A minibinder against a type VI secretion protein

A tryptophan sits on a helix of the target, a type VI secretion protein from Enterobacteriaceae, just beyond a pair of tyrosines. Small aliphatic residues lie among these rings, and arginines border the site. All structures and binding outcomes described here come from prediction, not experiment.

Target sequence: MTKDIRVASYYAWARLHRDGESGLADGLELLAGLMQGFGEQLHPLRERSRRAAFDWLAGQRMLDSLSLYPEAGSTDALRISGALLLMEQAQEGTVPDALCGVLETVC

Starting binder, 94 residues: SPPSFNINEDYEAKDPVDILEKFGVPLNKAADFFEYLMKYLAKTYPEDDVSEEEMLKGFGKVFKEFRKDDLGYKLSKKDEKALDAHLDKIEKLQ

In silico complex, binder last:
């Protein structure tokens, strides 16, 4: 598994379109696991590049995609919220508020 | 005000989803593509921070192999050259 969260972010978005919100939950849990497991060794090594990946994930493309899935099941919503919390706990300040806001509308 | 963008005319964006769409990967196959890419990068660059240039090269290689293996056909030589040229253009804009 790559340590690069750019590709993992693309994967998380794509899983929404393949598997619905349970797929998105799987992808966000992958991101959380990478952030917890690699810490400062997470790729890209530059914080700005990691933040840009999350900015992409929080962008208009995600918002448009989520409009196709107006409500998550309660289990998927809890997994998404839990993954976001784990990501923020693993790398404080890297996960933008916009990502949390966009994904919480699903929850 | 800027003109409306036609997808076919303005596919010079770095956004990986736009590249997949431009070269014919269906939306419901994008997750499989990115899974292949993650595996390729882990195998090829197990310890290295992947540069933008290396990411683009990996994208191109996986794109050619992914279509052959998962979609039952491979790109024509013309389409492979077009993909390579597009990825090279993006790399030089950085």
């Amino acid at each position: 598994m790559t340590k690069d969260i750019r590709v993992a972010s693309y994967y998380a978005w794509a899983r929404l379109h393949r598997d619905g919100e349970s797929g998105l939950a799987d992808g966000l849990e992958l991101l959380a696991g990478l952030m917890q497991g690699f810490g400062e060794q997470l790729h890209p090594l530059r914080e700005r590049s990691r933040r840009a990946a999350f900015d992409w994930l929080a962008g208009q493309r995600m918002l448009d995609s989520l409009s196709l899935y107006p409500e998550a099941g309660s289990t998927d919503a809890l997994r998404i919220s839990g993954a976001l919390l784990l990501m923020e706990q693993a790398q404080e300040g890297t996960v933008p508020d916009a990502l949390c806001g966009v994904l919480e509308t699903v929850c | 005000s800027p003109p409306s963008f036609n997808i076919n005319e303005d596919y010079e964006a770095k956004d990986p989803v736009d590249i997949l769409e431009k070269f014919g990967v269906p939306l419901n196959k994008a997750a499989d593509f990115f899974e292949y890419l993650m595996k390729y990068l882990a195998k090829t660059y197990p310890e290295d921070d992947v540069s933008e240039e290396e990411m683009l090269k990996g994208f191109g290689k996986v794109f050619k192999e992914f279509r052959k293996d998962d979609l039952g056909y491979k790109l024509s030589k013309k389409d492979e050259k077009a993909l390579d040229a597009h990825l090279d253009k993006i790399e030089k804009l950085q």

The binder's helix 3 lies along the target's V7, Y10, Y11, W13 and A14. Its helix 2 meets the target's W56 and R61, and the loop after helix 3 runs past the target's R6 and H43. Each mutant is compared with the parent sequence, the best design up to that point.

The mutant with A31G, F34Q, D49Q and M55E is predicted to bind far worse, and no reliable pose emerges. In the parent, A31 rests on the target's A14, R15 and R18, F34 on Y10, Y11 and A14, D49 on H43 to L45, and M55 on V7. Stripping so much nonpolar surface probably undoes the packing, though no single change can be blamed.

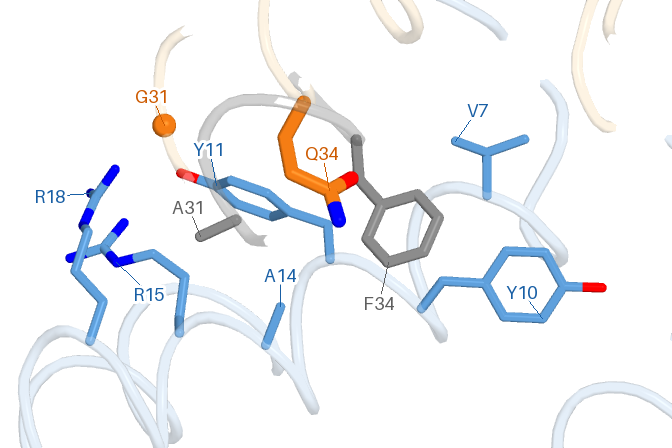
F34Q and A31G laid onto the parent's pose near the target's Y10, Y11 and A14, with old side chains gray, new ones orange and target residues blue. The close-ups each come from a single predicted structure, whose polar contacts are dashed; the discussion ignores those that don't recur across predictions.

Following E47G, the modelled complex is about equally stable. Glutamate and glycine alike only graze the target's K3 and H43, so this loop side chain appears to contribute little.

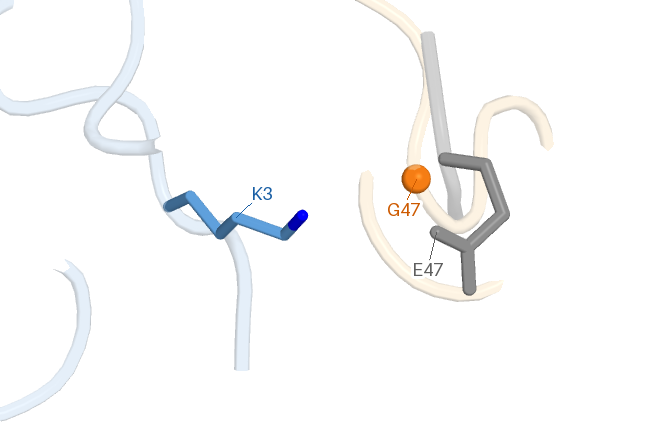
E47G beside the target's K3.

Modelling A30D, D32E, M38Q and P46L together suggests much poorer binding, with no dependable placement. The parent's M38 in helix 3 reaches the target's M1, T2, V7, A8, Y11 and L30, a largely nonpolar cluster that may suit an amide badly. The mutant also puts a charge near the target's A14, lengthens the acid paired with R18 and replaces a loop proline near K3.

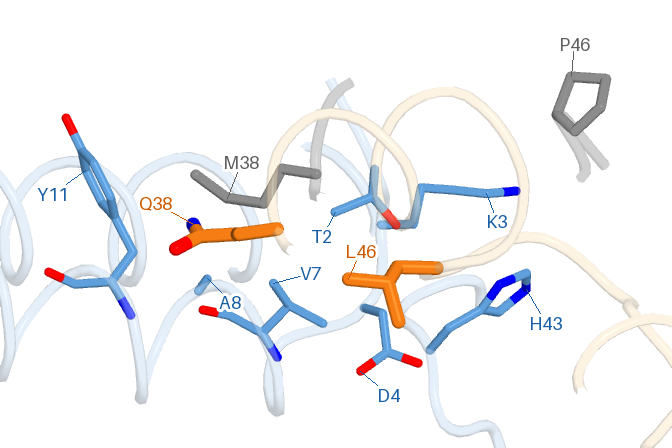
M38Q and P46L laid onto the parent's pose near the target's K3, V7, A8 and Y11.

The binder bearing E9P, E47G, E52I and D79E is expected to engage the target about as tightly as the parent. Positions 9 and 79 make no lasting contact, and 47 stays marginal. I52, in helix 4, gives up a salt bridge to the target's R6, which suggests that this pairing is dispensable.

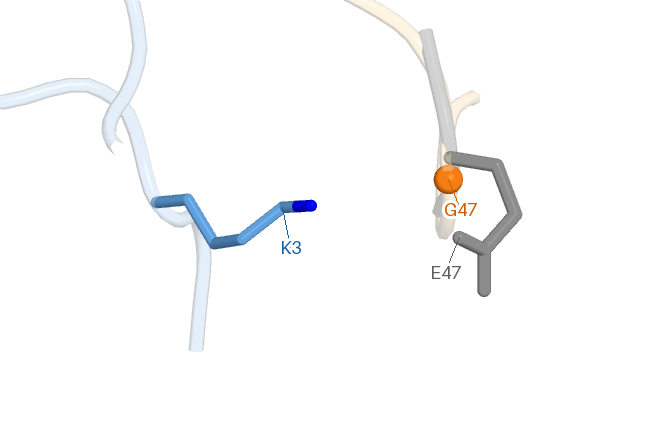
E47G and the target's K3.

If the binder takes on A30I, Y40D, L41E and D48R, its predicted engagement is impaired. I30 only brushes the target's W13 and A14, and neither D40 nor E41 holds a contact. R48 loses the backbone hydrogen bond to the target's H43 and brings positive charge near K3. These costs may outweigh the new salt bridges from binder E21 to R61 and E35 to R18.

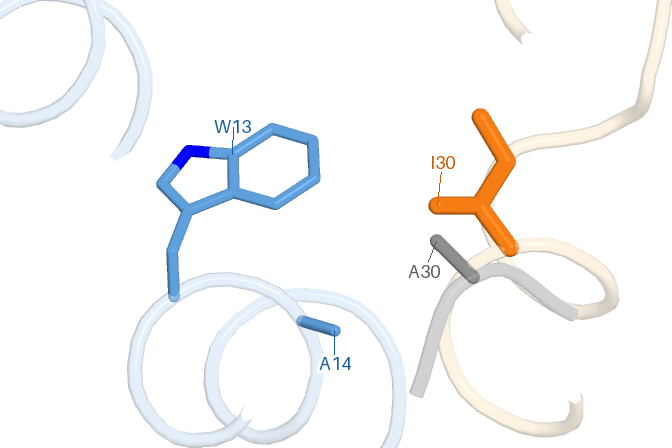
A30I beside the target's W13 and A14.

The combination A30I, A31G, E35D and M38E is computed to be far looser than the parent. I30 now packs against the target's W13 and A14, but G31 scarcely reaches the surface and D35 loses Y11. E38 keeps only the target's T2, with a hydrogen bond to its backbone. Helix 3 seems to have lost much of its nonpolar grip.

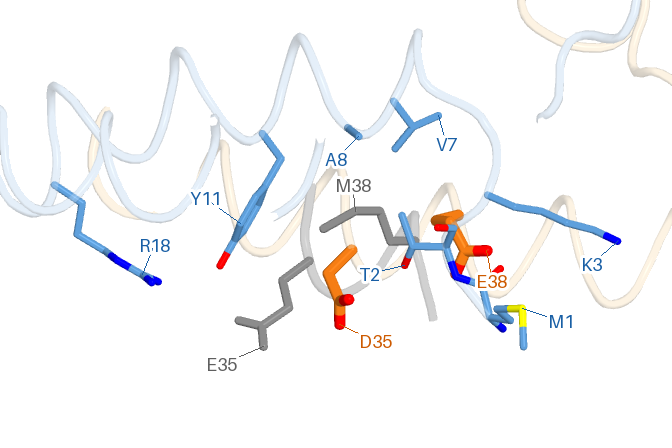
M38E and E35D near the target's T2, V7, A8 and Y11.

For E21Y, A31Q, L41N and D49M, the prediction is strongly unfavorable, and the binder finds no trustworthy pose. The parent's E21 and L41 make only glancing contacts, whereas D49 hydrogen-bonds to the backbone of the target's L45. Losing that bond could matter, as could crowding glutamine into the space A31 occupies against the target's helix.

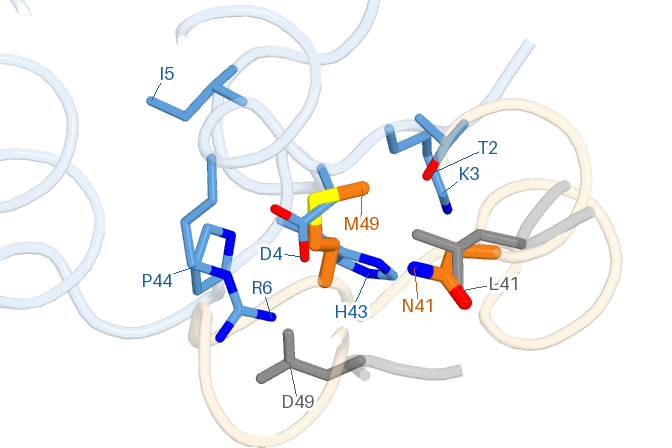
D49M and L41N laid onto the parent's pose near the target's D4, H43 and P44.

Following V17F, D32G, A42Q and V50Y, the modelled complex is much less stable. F17 in helix 2 keeps the target's W13 and R61 but loses W56, as does binder D15, perhaps because the ring is too bulky. G32 forfeits the salt bridge to R18, and Y50 the backbone hydrogen bond to R6. New hydrogen bonds from Q42 and Y50 to the target's M1 and T2 evidently do not compensate.

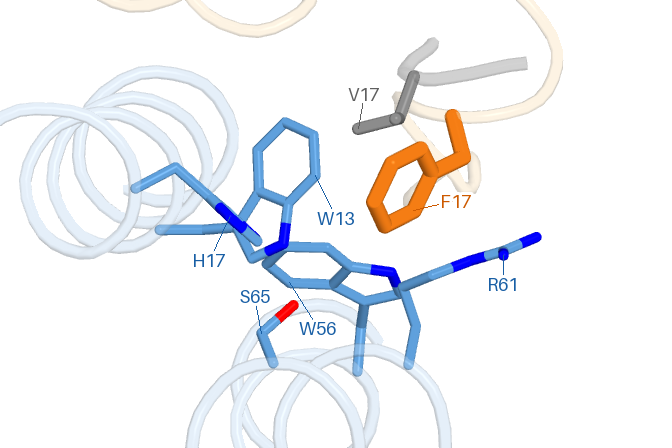
V17F among the target's W13, W56 and R61.

Modelling L27E, A31V, F34M and L37Y suggests far poorer binding, without a credible pose. All four lie on the contact face of helix 3, spanning the target's H17 to V7. Adding charge by W13, enlarging two side chains and removing a ring plausibly spoils the fit.

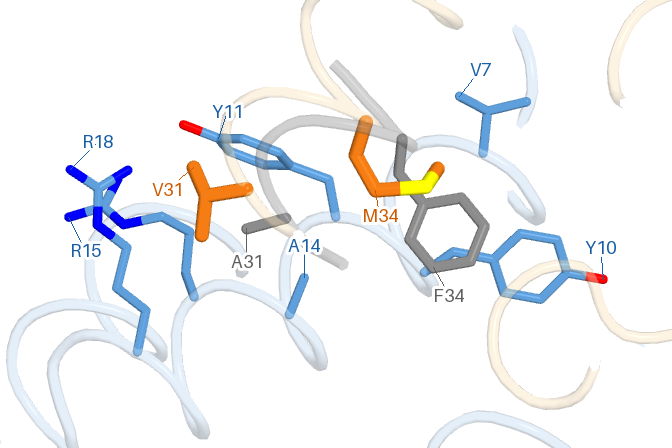
A31V and F34M near the target's Y10, Y11, A14 and R15.

The binder bearing A30I, Y36A, L41E and E47G is predicted to engage more tightly, and it becomes the parent sequence. I30 packs on the target's W13 and A14, where alanine hardly reached, while binder A31 gains Y11 and E21 pairs with R61. A36 makes no steady contact, G47 grazes K3, and E41 lies against the target's D4 despite their like charges. The added nonpolar contact is a plausible benefit, but A30I and L41E also occurred together in a poorer mutant, so the credit belongs to the set.

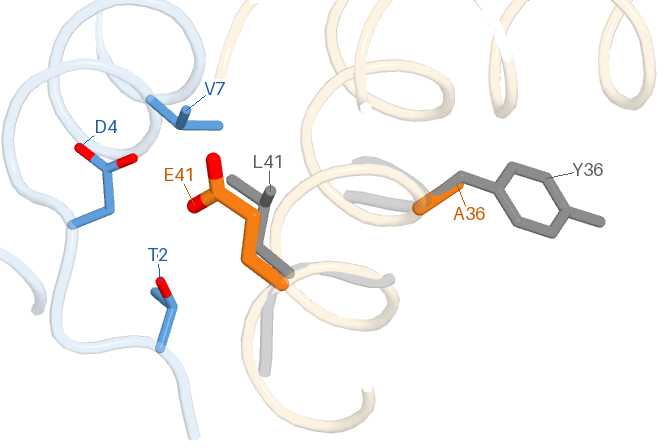
L41E and Y36A with the target's T2, D4 and V7.

If this parent takes on F34L, its engagement is expected to weaken. Phenylalanine here spans the target's V7, Y10 and Y11, whereas leucine keeps only the tyrosines, and binder M38 slips off A8. The broad, flat ring probably fills this surface better.

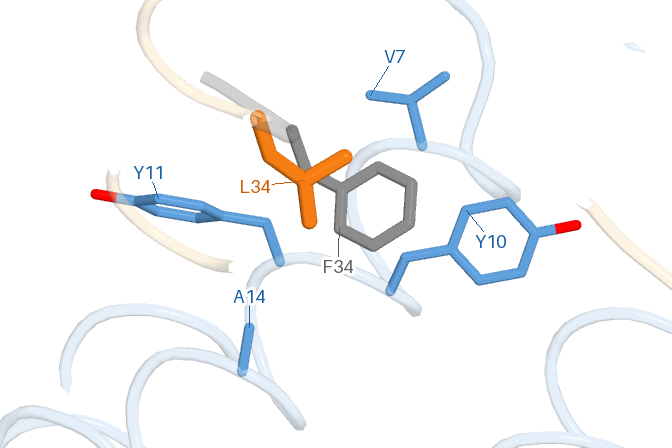
F34L against the target's V7, Y10, Y11 and A14.

D18Y is computed to be roughly indistinguishable from the parent. Tyrosine gives up a salt bridge and merely skims the target's R61. Binder D15 and E21 also pair with that arginine, which may make the third acid redundant.

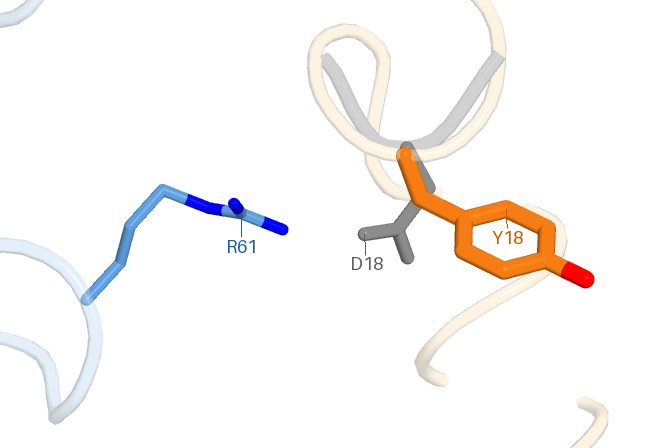
D18Y beside the target's R61.

For V50A, the prediction is unfavorable. The loop loses its backbone hydrogen bond to the target's R6, and binder F34 and M38 lose V7 and A8 respectively. Alanine has the same backbone groups, so valine's branched side chain presumably helps hold the loop in position.

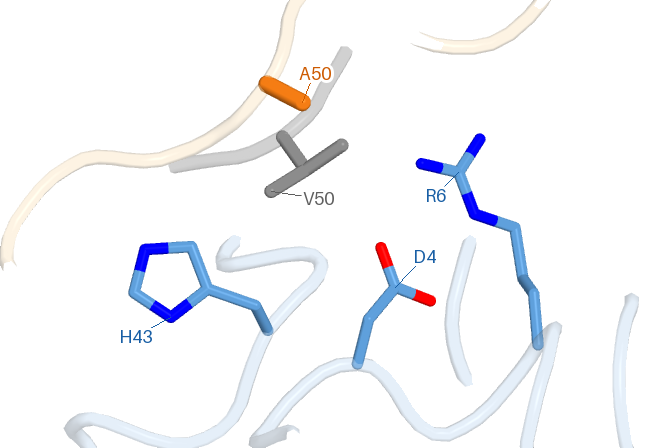
V50A near the target's D4, R6 and H43.

Following D18L, F34Y, A42S and D48N, the modelled complex is less stable. L18 trades its salt bridge for packing on the target's R61, S42 adds a hydrogen bond to the backbone of M1, and N48 loses one to H43. Y34, like leucine before it, keeps the target's tyrosines but loses V7. Its hydroxyl may fit poorly, although the other changes cloud that reading.

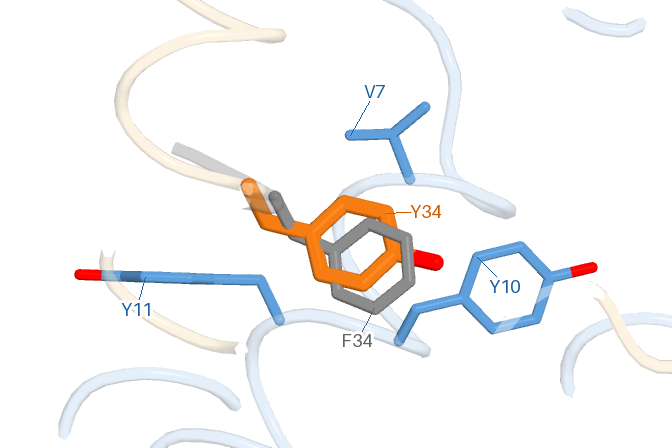
F34Y against the target's V7, Y10 and Y11.

Modelling E52S suggests better binding, and this mutant becomes the parent sequence. Serine gives up the salt bridge and hardly meets the target's R6, but binder S51 gains a backbone hydrogen bond to that arginine, and D49 exchanges packing on L45 for a salt bridge with R46. Removing the glutamate may let the neighboring loop settle more favorably.

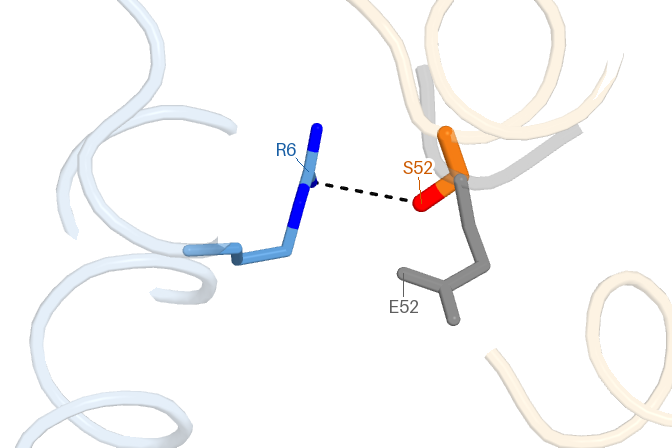
E52S beside the target's R6.

The binder bearing S52F is expected to engage about as tightly as its parent, which is retained. The ring packs on the target's R6 without evident gain. Serine's advantage over glutamate is therefore unlikely to come from small size alone.

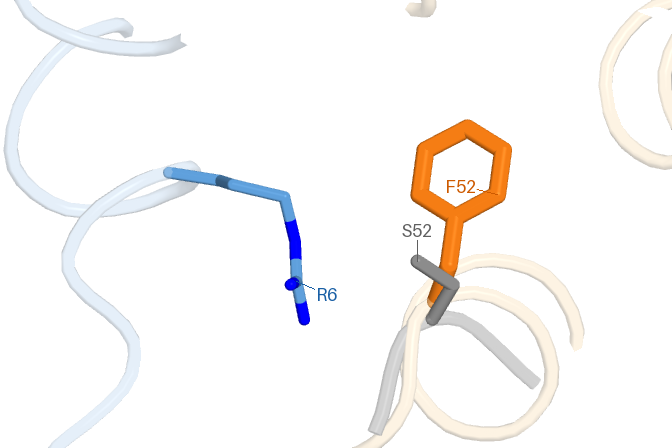
S52F beside the target's R6.

The best design carries A30I, Y36A, L41E, E47G and E52S. It is predicted to bind far better than the starting binder, with a confidently modelled interface.

Final sequence: SPPSFNINEDYEAKDPVDILEKFGVPLNKIADFFEALMKYEAKTYPGDDVSSEEMLKGFGKVFKEFRKDDLGYKLSKKDEKALDAHLDKIEKLQ

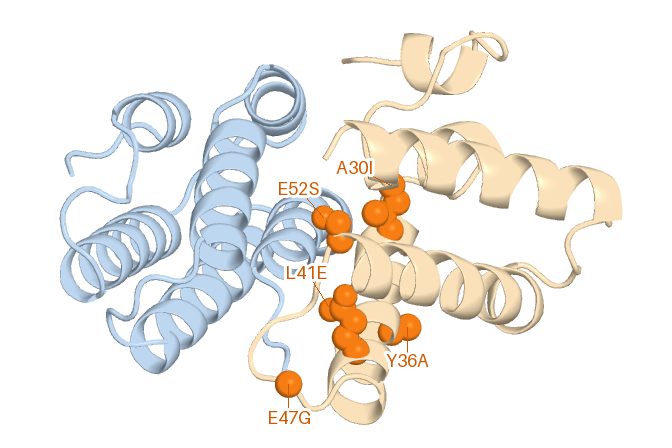
The final complex, with the target pale blue, the binder pale orange and side chains that differ from the start as orange spheres.

The predictions favor a closely fitted nonpolar face on the binder's helix 3: isoleucine at 30 against the target's W13 and A14, alanine at 31, phenylalanine at 34 across V7, Y10 and Y11, and methionine at 38 reaching A8 and L30. In helix 2, valine at 17 fits by the target's W13 and W56. Of these, only position 34 is tested alone. The binder's loop does better with valine than alanine at 50, next to the target's R6, and with serine or phenylalanine in place of glutamate at 52.

Binder acids complement the target's K3, R18, R46 and R61, but individual salt bridges, such as the one from position 18, can be expendable. The modelled results argue against leucine at 34 and, less directly, against polar residues at 38, any change of size at 31 and a bulky ring at 17.